# Fitting a minibinder to a Leptospira N-acetyltransferase

The starting design is a helical minibinder of 64 residues that lays its first helix across its target, an N-acetyltransferase from Leptospira.

Target sequence: MKIKLTPFTERDIERILSWTKTAEFLLIWSGPVYKFKTLKEQLKCDLEFAEKNQKRFKMFSVIDSENLTLVGHAQVTIDSQNDSAHISRILIGDESMRGQGIGLQIIKSLLEIIFQKLQLHRATLNVYDFNLSAIKCYESAGFKAEGHLKENNKYLDRYWSTIPMAILRSEYLKV

Starting design: MSFYNRFEQQRFAWHYLYSQKKKNGGFPDLGAAERAFVREFSKVFPGVSEEDIRKLFKKTIKEV

Predicted starting complex, target first:
Amino acid sequence: MKIKLTPFTERDIERILSWTKTAEFLLIWSGPVYKFKTLKEQLKCDLEFAEKNQKRFKMFSVIDSENLTLVGHAQVTIDSQNDSAHISRILIGDESMRGQGIGLQIIKSLLEIIFQKLQLHRATLNVYDFNLSAIKCYESAGFKAEGHLKENNKYLDRYWSTIPMAILRSEYLKV
Amino acid sequence: MSFYNRFEQQRFAWHYLYSQKKKNGGFPDLGAAERAFVREFSKVFPGVSEEDIRKLFKKTIKEV
């Protein structure tokens, strides 16, 4: 499957809702900001925020380029003062499509936007330390870990750790 | 605190207050709105001081 990124729109919201079947899945995907009971309204609100803040925040739909079906989501937050972008909330909605290299295509497409279209200096992301497949995917795209935030989140009476990762534009361009 | 974490706090504040403004047709009781904001924000971002939460409220309510 070959994917492309398009702007996220209101008609994509129902598809996101169909993938987020449990509060635990939502927490893993989005952190504590999106609430299960109000996810639809929060995504609508984020679209309005993104339209008013196009230079700071972007929401993307991931589309199967052949049949134009929605298969995922991603968000990018831009720090224009430091020429940096933070990638967040990468979602592959179809469970059968996970492990087929779609994650790598998403991240490579985001890096093209960040480093070629927007000509920013640095891209960052956070990943839970237990998500070994995502870590390997990001490493394949050229990200490197910059630390390990031990037990920095408390969820459901458990402590979760995150790994901040980054890539510079100069590193991206060497390939 | 990272840029991304600060941005997430600002976005949550904007979400909450924008939704409340639309639901209520404005902010008829700013004191009650601020108290509710502090309570709900603290559930999502428990490490942030009440003083900083109130500063964010005052800044964000001018933007929504």

At the start of that helix, binder residues Phe3, Tyr4 and Phe7 rest on the target's strands around Thr77. Midway along, the binder's Glu8 and Arg11 form salt bridges with the target's Arg89 and Asp46, respectively. Farther on, binder Trp14, His15 and Tyr18 meet the target helix bearing Cys45, while Val44, on the binder's second helix, touches target Pro32.

All structures and outcomes here are computed predictions, with no laboratory measurement behind them. Each mutant is made from and compared with the working design, the best one so far.

## The target's strands and the Pro32 loop

What happens with phenylalanine in place of the binder's Tyr4, tryptophan in place of Phe7 and isoleucine in place of Glu40? The mutant ranks lower and is set aside. It cannot be placed reliably on the target, so its contacts are unknown. Tyr4 originally hydrogen-bonds to target Arg89, Phe7 fits among target Phe49, Arg56, Phe57 and Thr77, and Glu40 has no lasting partner. The missing hydroxyl or the larger ring could be responsible, but the replacements cannot be judged separately.

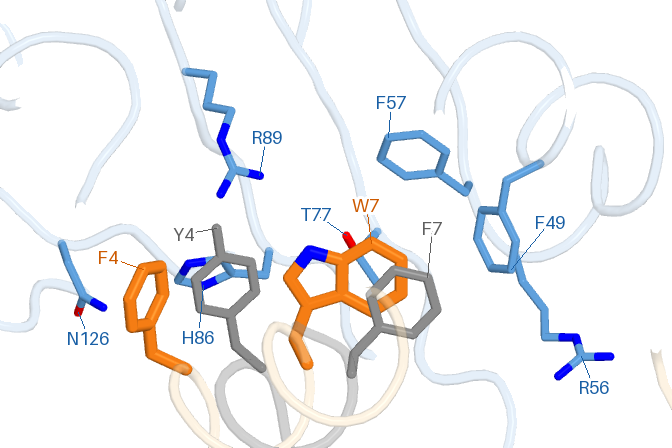
Tryptophan in place of Phe7 and phenylalanine in place of Tyr4, with old side chains gray, new ones orange, and target residues including Phe49, Thr77 and Arg89 blue. Dashes in these pictures mark polar contacts in a single prediction; some don't hold up in repeat predictions, and the text doesn't count them.

How does tyrosine in place of Phe3 fare? It ranks about level, and the starting design stays. The ring still lies against target Ile78 and Asp79, and trades its contact with Thr77 for a hydrogen bond to Arg56. Meanwhile binder Tyr4 loses its hydrogen bond to target Arg89, so gains and losses may cancel.

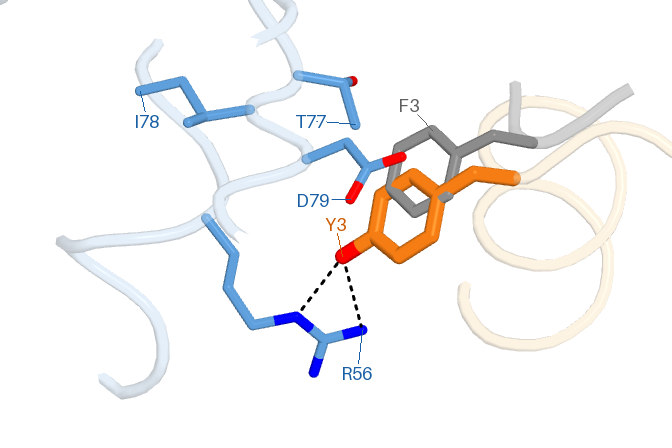
Tyrosine in place of Phe3, with target Arg56, Thr77, Ile78 and Asp79.

What about glutamate in place of Val44? The ranking hardly moves, and valine remains. A salt bridge to target Lys35 replaces the nonpolar contact with Pro32. Elsewhere, binder Trp14 reaches target Lys52, and binder Tyr18 loses its hydrogen bond to target Glu48. Charge pairs must compete with water, which may be why this one brings no net benefit.

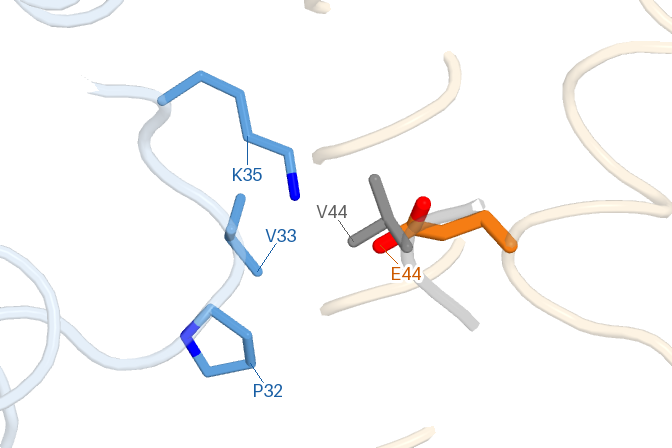
Glutamate in place of Val44, with target Pro32, Val33 and Lys35.

What comes of combining tyrosine in place of Phe3, phenylalanine in place of Arg11 and arginine in place of Ser19? This mutant ranks higher and becomes the working design. Arg11 pairs with target Asp46 but also sits near the positive charge of target Arg89. Phe11 instead packs against both, along with target Val33, Tyr34 and Phe57, plausibly filling the site while removing a repulsion.

Arg19 rests on target Cys45, which serine only grazes, and Tyr3 has no consistent contact. The whole binder also shifts: its Tyr4 leaves target His86, Ser88 and Arg89 for Leu149 and Pro164, and its Phe7 reaches target Asp79. With so much moving, no single replacement can take the credit.

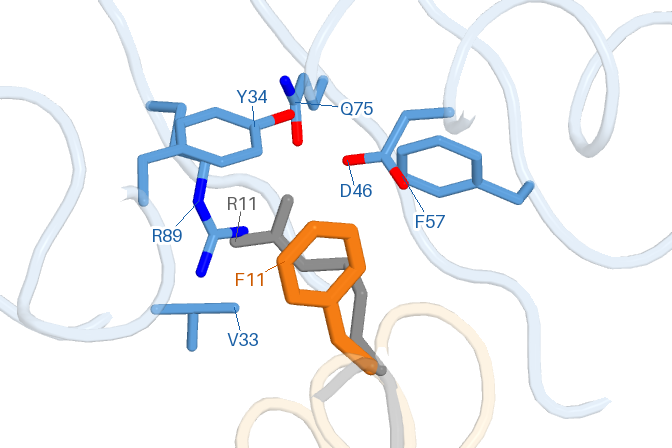
Phenylalanine in place of Arg11, with the old binder overlaid on the new pose, beside target Val33, Tyr34, Asp46, Phe57 and Arg89.

How does isoleucine in place of Val44 compare? It ranks higher and is carried forward. Both side chains touch target Pro32, so no new partner explains the gain. Isoleucine's extra carbon may simply cover the nonpolar proline ring a little better.

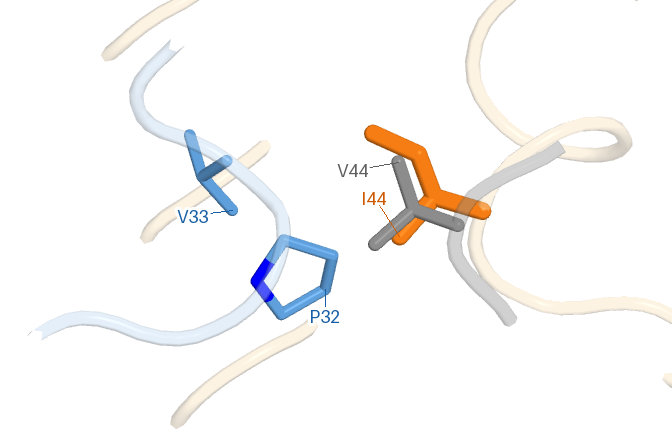
Isoleucine in place of Val44, with target Pro32 and Val33.

## Along the binder's first helix

What does leucine in place of Phe11 do? The mutant ranks far lower, so phenylalanine stays. Leucine still meets target Phe57 and Arg89 but loses Val33, Tyr34 and Asp46. Binder Arg6 also loses a salt bridge to target Asp79, although binder Lys22 gains contact with target Glu48. Being hydrophobic seems insufficient here without the reach and flat face of a ring.

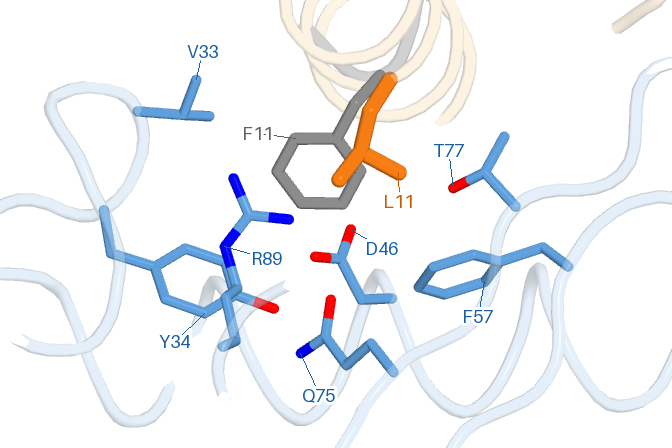
Leucine in place of Phe11, with target Val33, Tyr34, Asp46, Phe57 and Arg89.

And arginine in place of Trp14? It too ranks far lower and is dropped. Tryptophan spans target Phe49, Arg56 and Thr77, whereas arginine keeps only Phe49. Binder Glu63 also loses contact with target Arg56, and a new salt bridge from binder Glu40 to target Lys35 does not compensate. A flexible cation probably suits the neighborhood of Arg56 less than a broad neutral ring does.

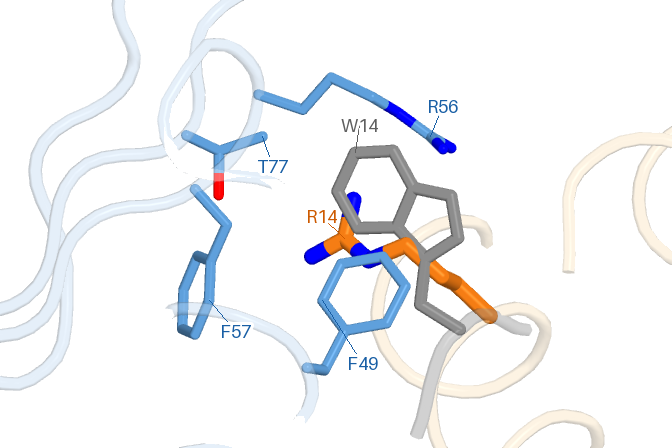
Arginine in place of Trp14, with target Phe49, Arg56, Phe57 and Thr77.

Where does a mutant land with tryptophan in place of Tyr4, leucine in place of Arg6 and leucine in place of Phe12? It ranks far below the working design, and its position on the target is uncertain. The original residues touch target Leu149, pair with Asp79 and rest on Val33, respectively. Leucine cannot form the salt bridge, but either change in packing could matter as well.

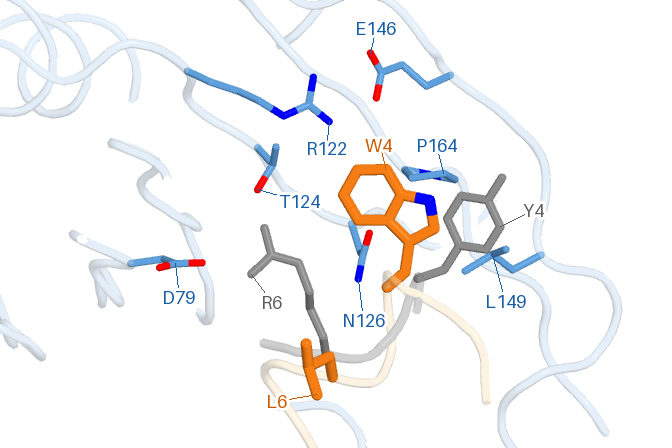
Tryptophan in place of Tyr4 and leucine in place of Arg6, with target Asp79, Asn126, Leu149 and Pro164.

What follows from isoleucine in place of Phe12, asparagine in place of His15 and lysine in place of Tyr18? The ranking is far lower, and no dependable arrangement emerges. In the working design, which stands, Phe12 touches target Val33 and His15 hydrogen-bonds to target Gln42 and Asp46. Tyr18 covers target Cys45, Glu48 and Phe49 while hydrogen-bonding to Lys52. Removing these rings together probably disrupts both packing and polar pairing.

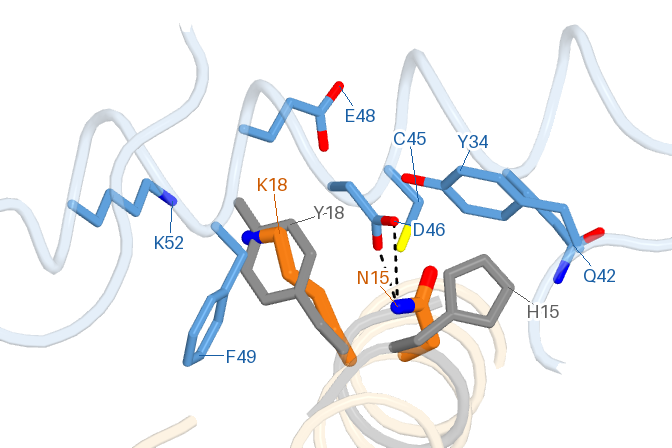
Lysine in place of Tyr18 and asparagine in place of His15, with target Gln42, Cys45, Asp46, Phe49 and Lys52.

How does methionine in place of Phe7 fare? It ranks far lower and is not kept. Phenylalanine lies across target Thr77, Asp79, Ser84 and His86. A rigid ring may cover this strand surface better than a flexible chain, though the mutant's placement is too uncertain to show what methionine does.

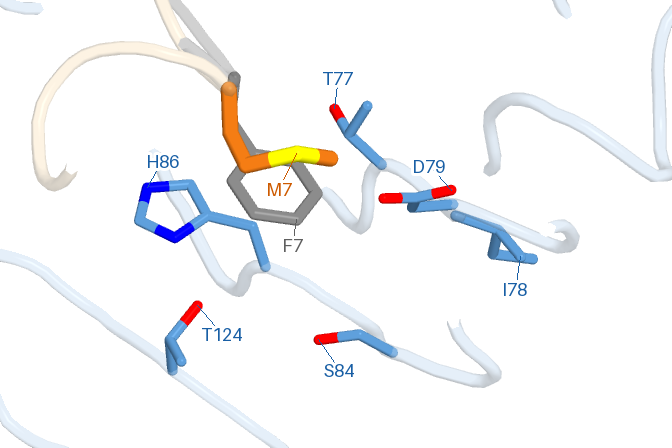
Methionine in place of Phe7, with target Thr77, Asp79, Ser84 and His86.

What about tyrosine in place of Trp14? This mutant also ranks far lower, without a trustworthy pose, and tryptophan remains. Since both arginine and a smaller aromatic fall short, the target patch around Phe49, Arg56 and Thr77 appears to favor tryptophan's particular size and shape.

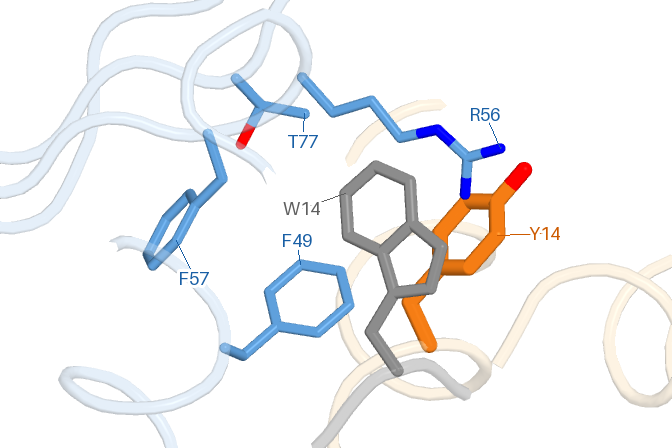
Tyrosine in place of Trp14, with target Phe49, Arg56, Phe57 and Thr77.

What happens with tyrosine in place of Gln20? The mutant ranks far higher and takes over as the working design. Neither side chain makes lasting contact with the target, so the contacts do not explain the result. An effect on the binder's own fold is possible, but that is conjecture.

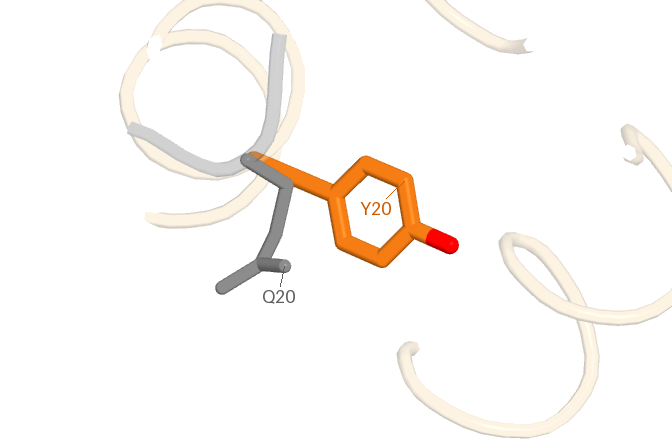
Tyrosine in place of Gln20, with no target residue near enough to draw.

## Around the target's Asp46 and its helix

With Tyr20 now in the binder, how does leucine in place of Phe11 fare? Again it ranks far lower and is discarded. Leucine touches only target Phe57, and binder His15 loses its packing on target Val33 and Tyr34, although binder Tyr4 gains target Pro164. The ring may therefore support its neighbor on the helix as well as fill its own site.

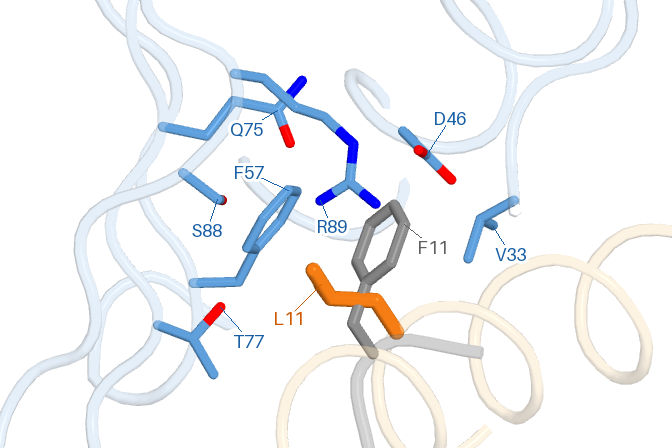
Leucine in place of Phe11, with target Val33, Asp46, Phe57 and Arg89.

And tyrosine in place of Phe11? It ranks far lower, leaving phenylalanine in position. Tyrosine still packs against target Val33, Phe57 and Arg89, but meets Tyr34 and Asp46 through hydrogen bonds. Binder Ile44 gains target Val33 while binder His15 loses it, and binder Val64 leaves target Phe49. The hydroxyl may crowd the site, or cost more to strip of water than its new bonds repay.

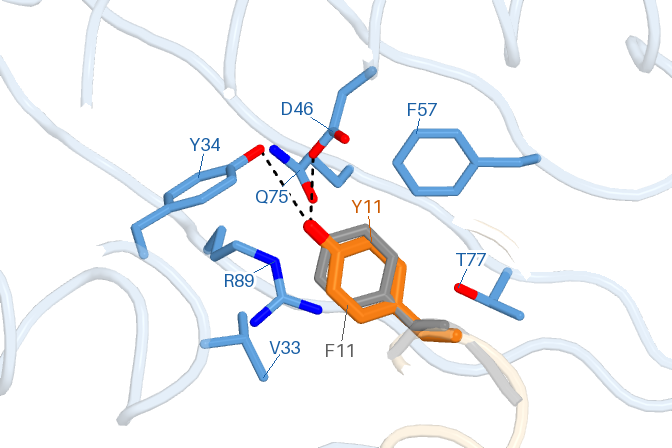
Tyrosine in place of Phe11, with target Val33, Tyr34, Asp46, Phe57 and Arg89.

What results from histidine in place of Phe12, threonine in place of Tyr18 and methionine in place of Arg19? The combination ranks far lower and is set aside. His12 still touches target Val33. Thr18 keeps target Cys45 but loses Glu48, Phe49 and the hydrogen bond to Lys52. Met19 lies against target Glu41, Gln42 and Cys45 without arginine's salt bridge to Glu41. Lost reach and lost charge are both plausible causes, and this mutant cannot separate them.

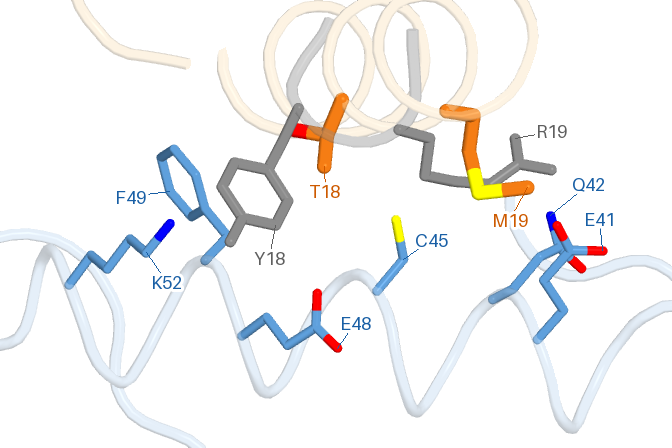
Methionine in place of Arg19 and threonine in place of Tyr18, with target Glu41, Cys45, Glu48, Phe49 and Lys52.

## The binder's amino end against the strands

What does phenylalanine in place of Tyr4 do on its own? The ranking is essentially unchanged, so tyrosine stays. Tyr4 packs against target Asn126, Leu149 and Thr162, with a backbone hydrogen bond to Asn126, whereas Phe4 rests on target Pro164. This surface seems to offer a ring more than one acceptable seat.

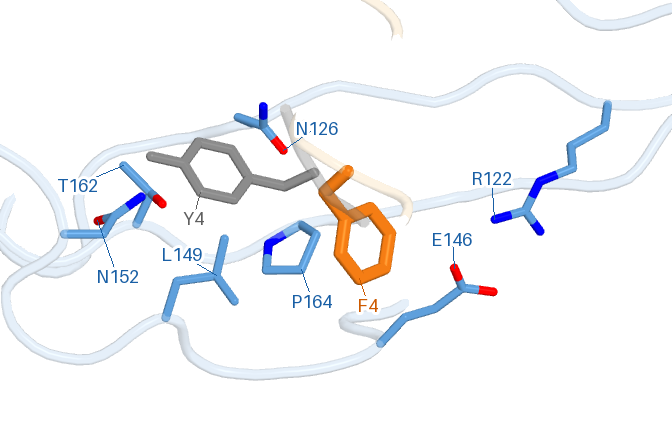
Phenylalanine in place of Tyr4, with target Asn126, Leu149, Thr162 and Pro164.

How does tyrosine in place of Phe7 compare? It ranks on a par with the working design, which is retained. The ring keeps target Thr77, Asp79 and His86 while losing Ser84 and Ala85. Taken with the methionine result, this suggests that the ring matters here and that a hydroxyl is tolerated.

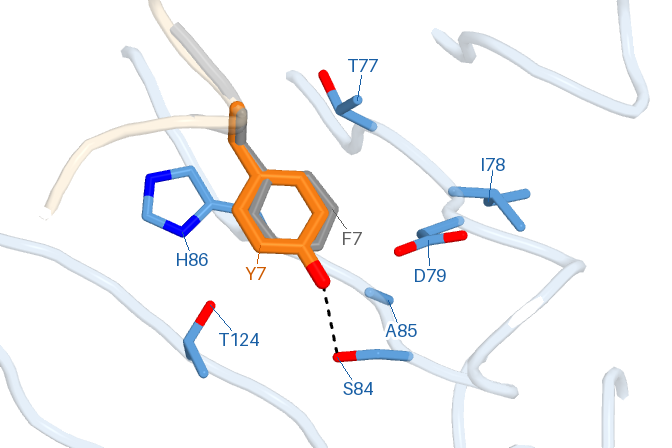
Tyrosine in place of Phe7, with target Thr77, Asp79, Ser84, Ala85 and His86.

## The whole interface

The best design overall carries tyrosine in place of Phe3, phenylalanine in place of Arg11, arginine in place of Ser19, tyrosine in place of Gln20 and isoleucine in place of Val44. It ranks far higher than the start, and its interface is predicted with confidence.

Final design: MSYYNRFEQQFFAWHYLYRYKKKNGGFPDLGAAERAFVREFSKIFPGVSEEDIRKLFKKTIKEV

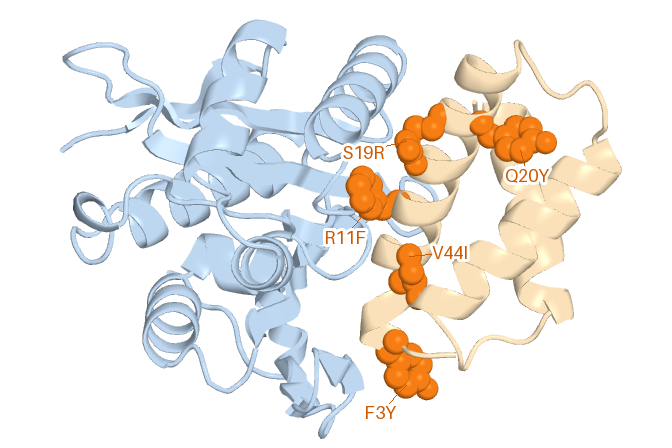
The final complex, with the target pale blue, the binder pale orange and side chains that differ from the start as orange spheres.

The predictions favor a helix that presents a row of well-matched rings to this target. At binder position 11 they favor phenylalanine, set among target Val33, Tyr34, Asp46, Phe57 and Arg89. Position 14 does best with tryptophan against target Phe49 and Arg56. Positions 4 and 7, over the strands, each accept phenylalanine or tyrosine.

Polar contacts surround this core. Binder His15 hydrogen-bonds to target Gln42 and Asp46, and binder Tyr18 to target Lys52. Binder Glu8, Arg19, Lys22 and Glu63 pair with target Arg89, Glu41, Glu48 and Arg56, respectively, though none of these binder residues is tested alone. The predictions also favor isoleucine at binder position 44, against target Pro32, and tyrosine at position 20 for reasons the contacts leave open.

They disfavor trading the rings at positions 7, 11 and 14 for nonaromatic chains, shrinking the ring at 14, or replacing several residues that face the target's helix at once. They also disfavor a hydroxyl on the ring at position 11, even though it makes new hydrogen bonds.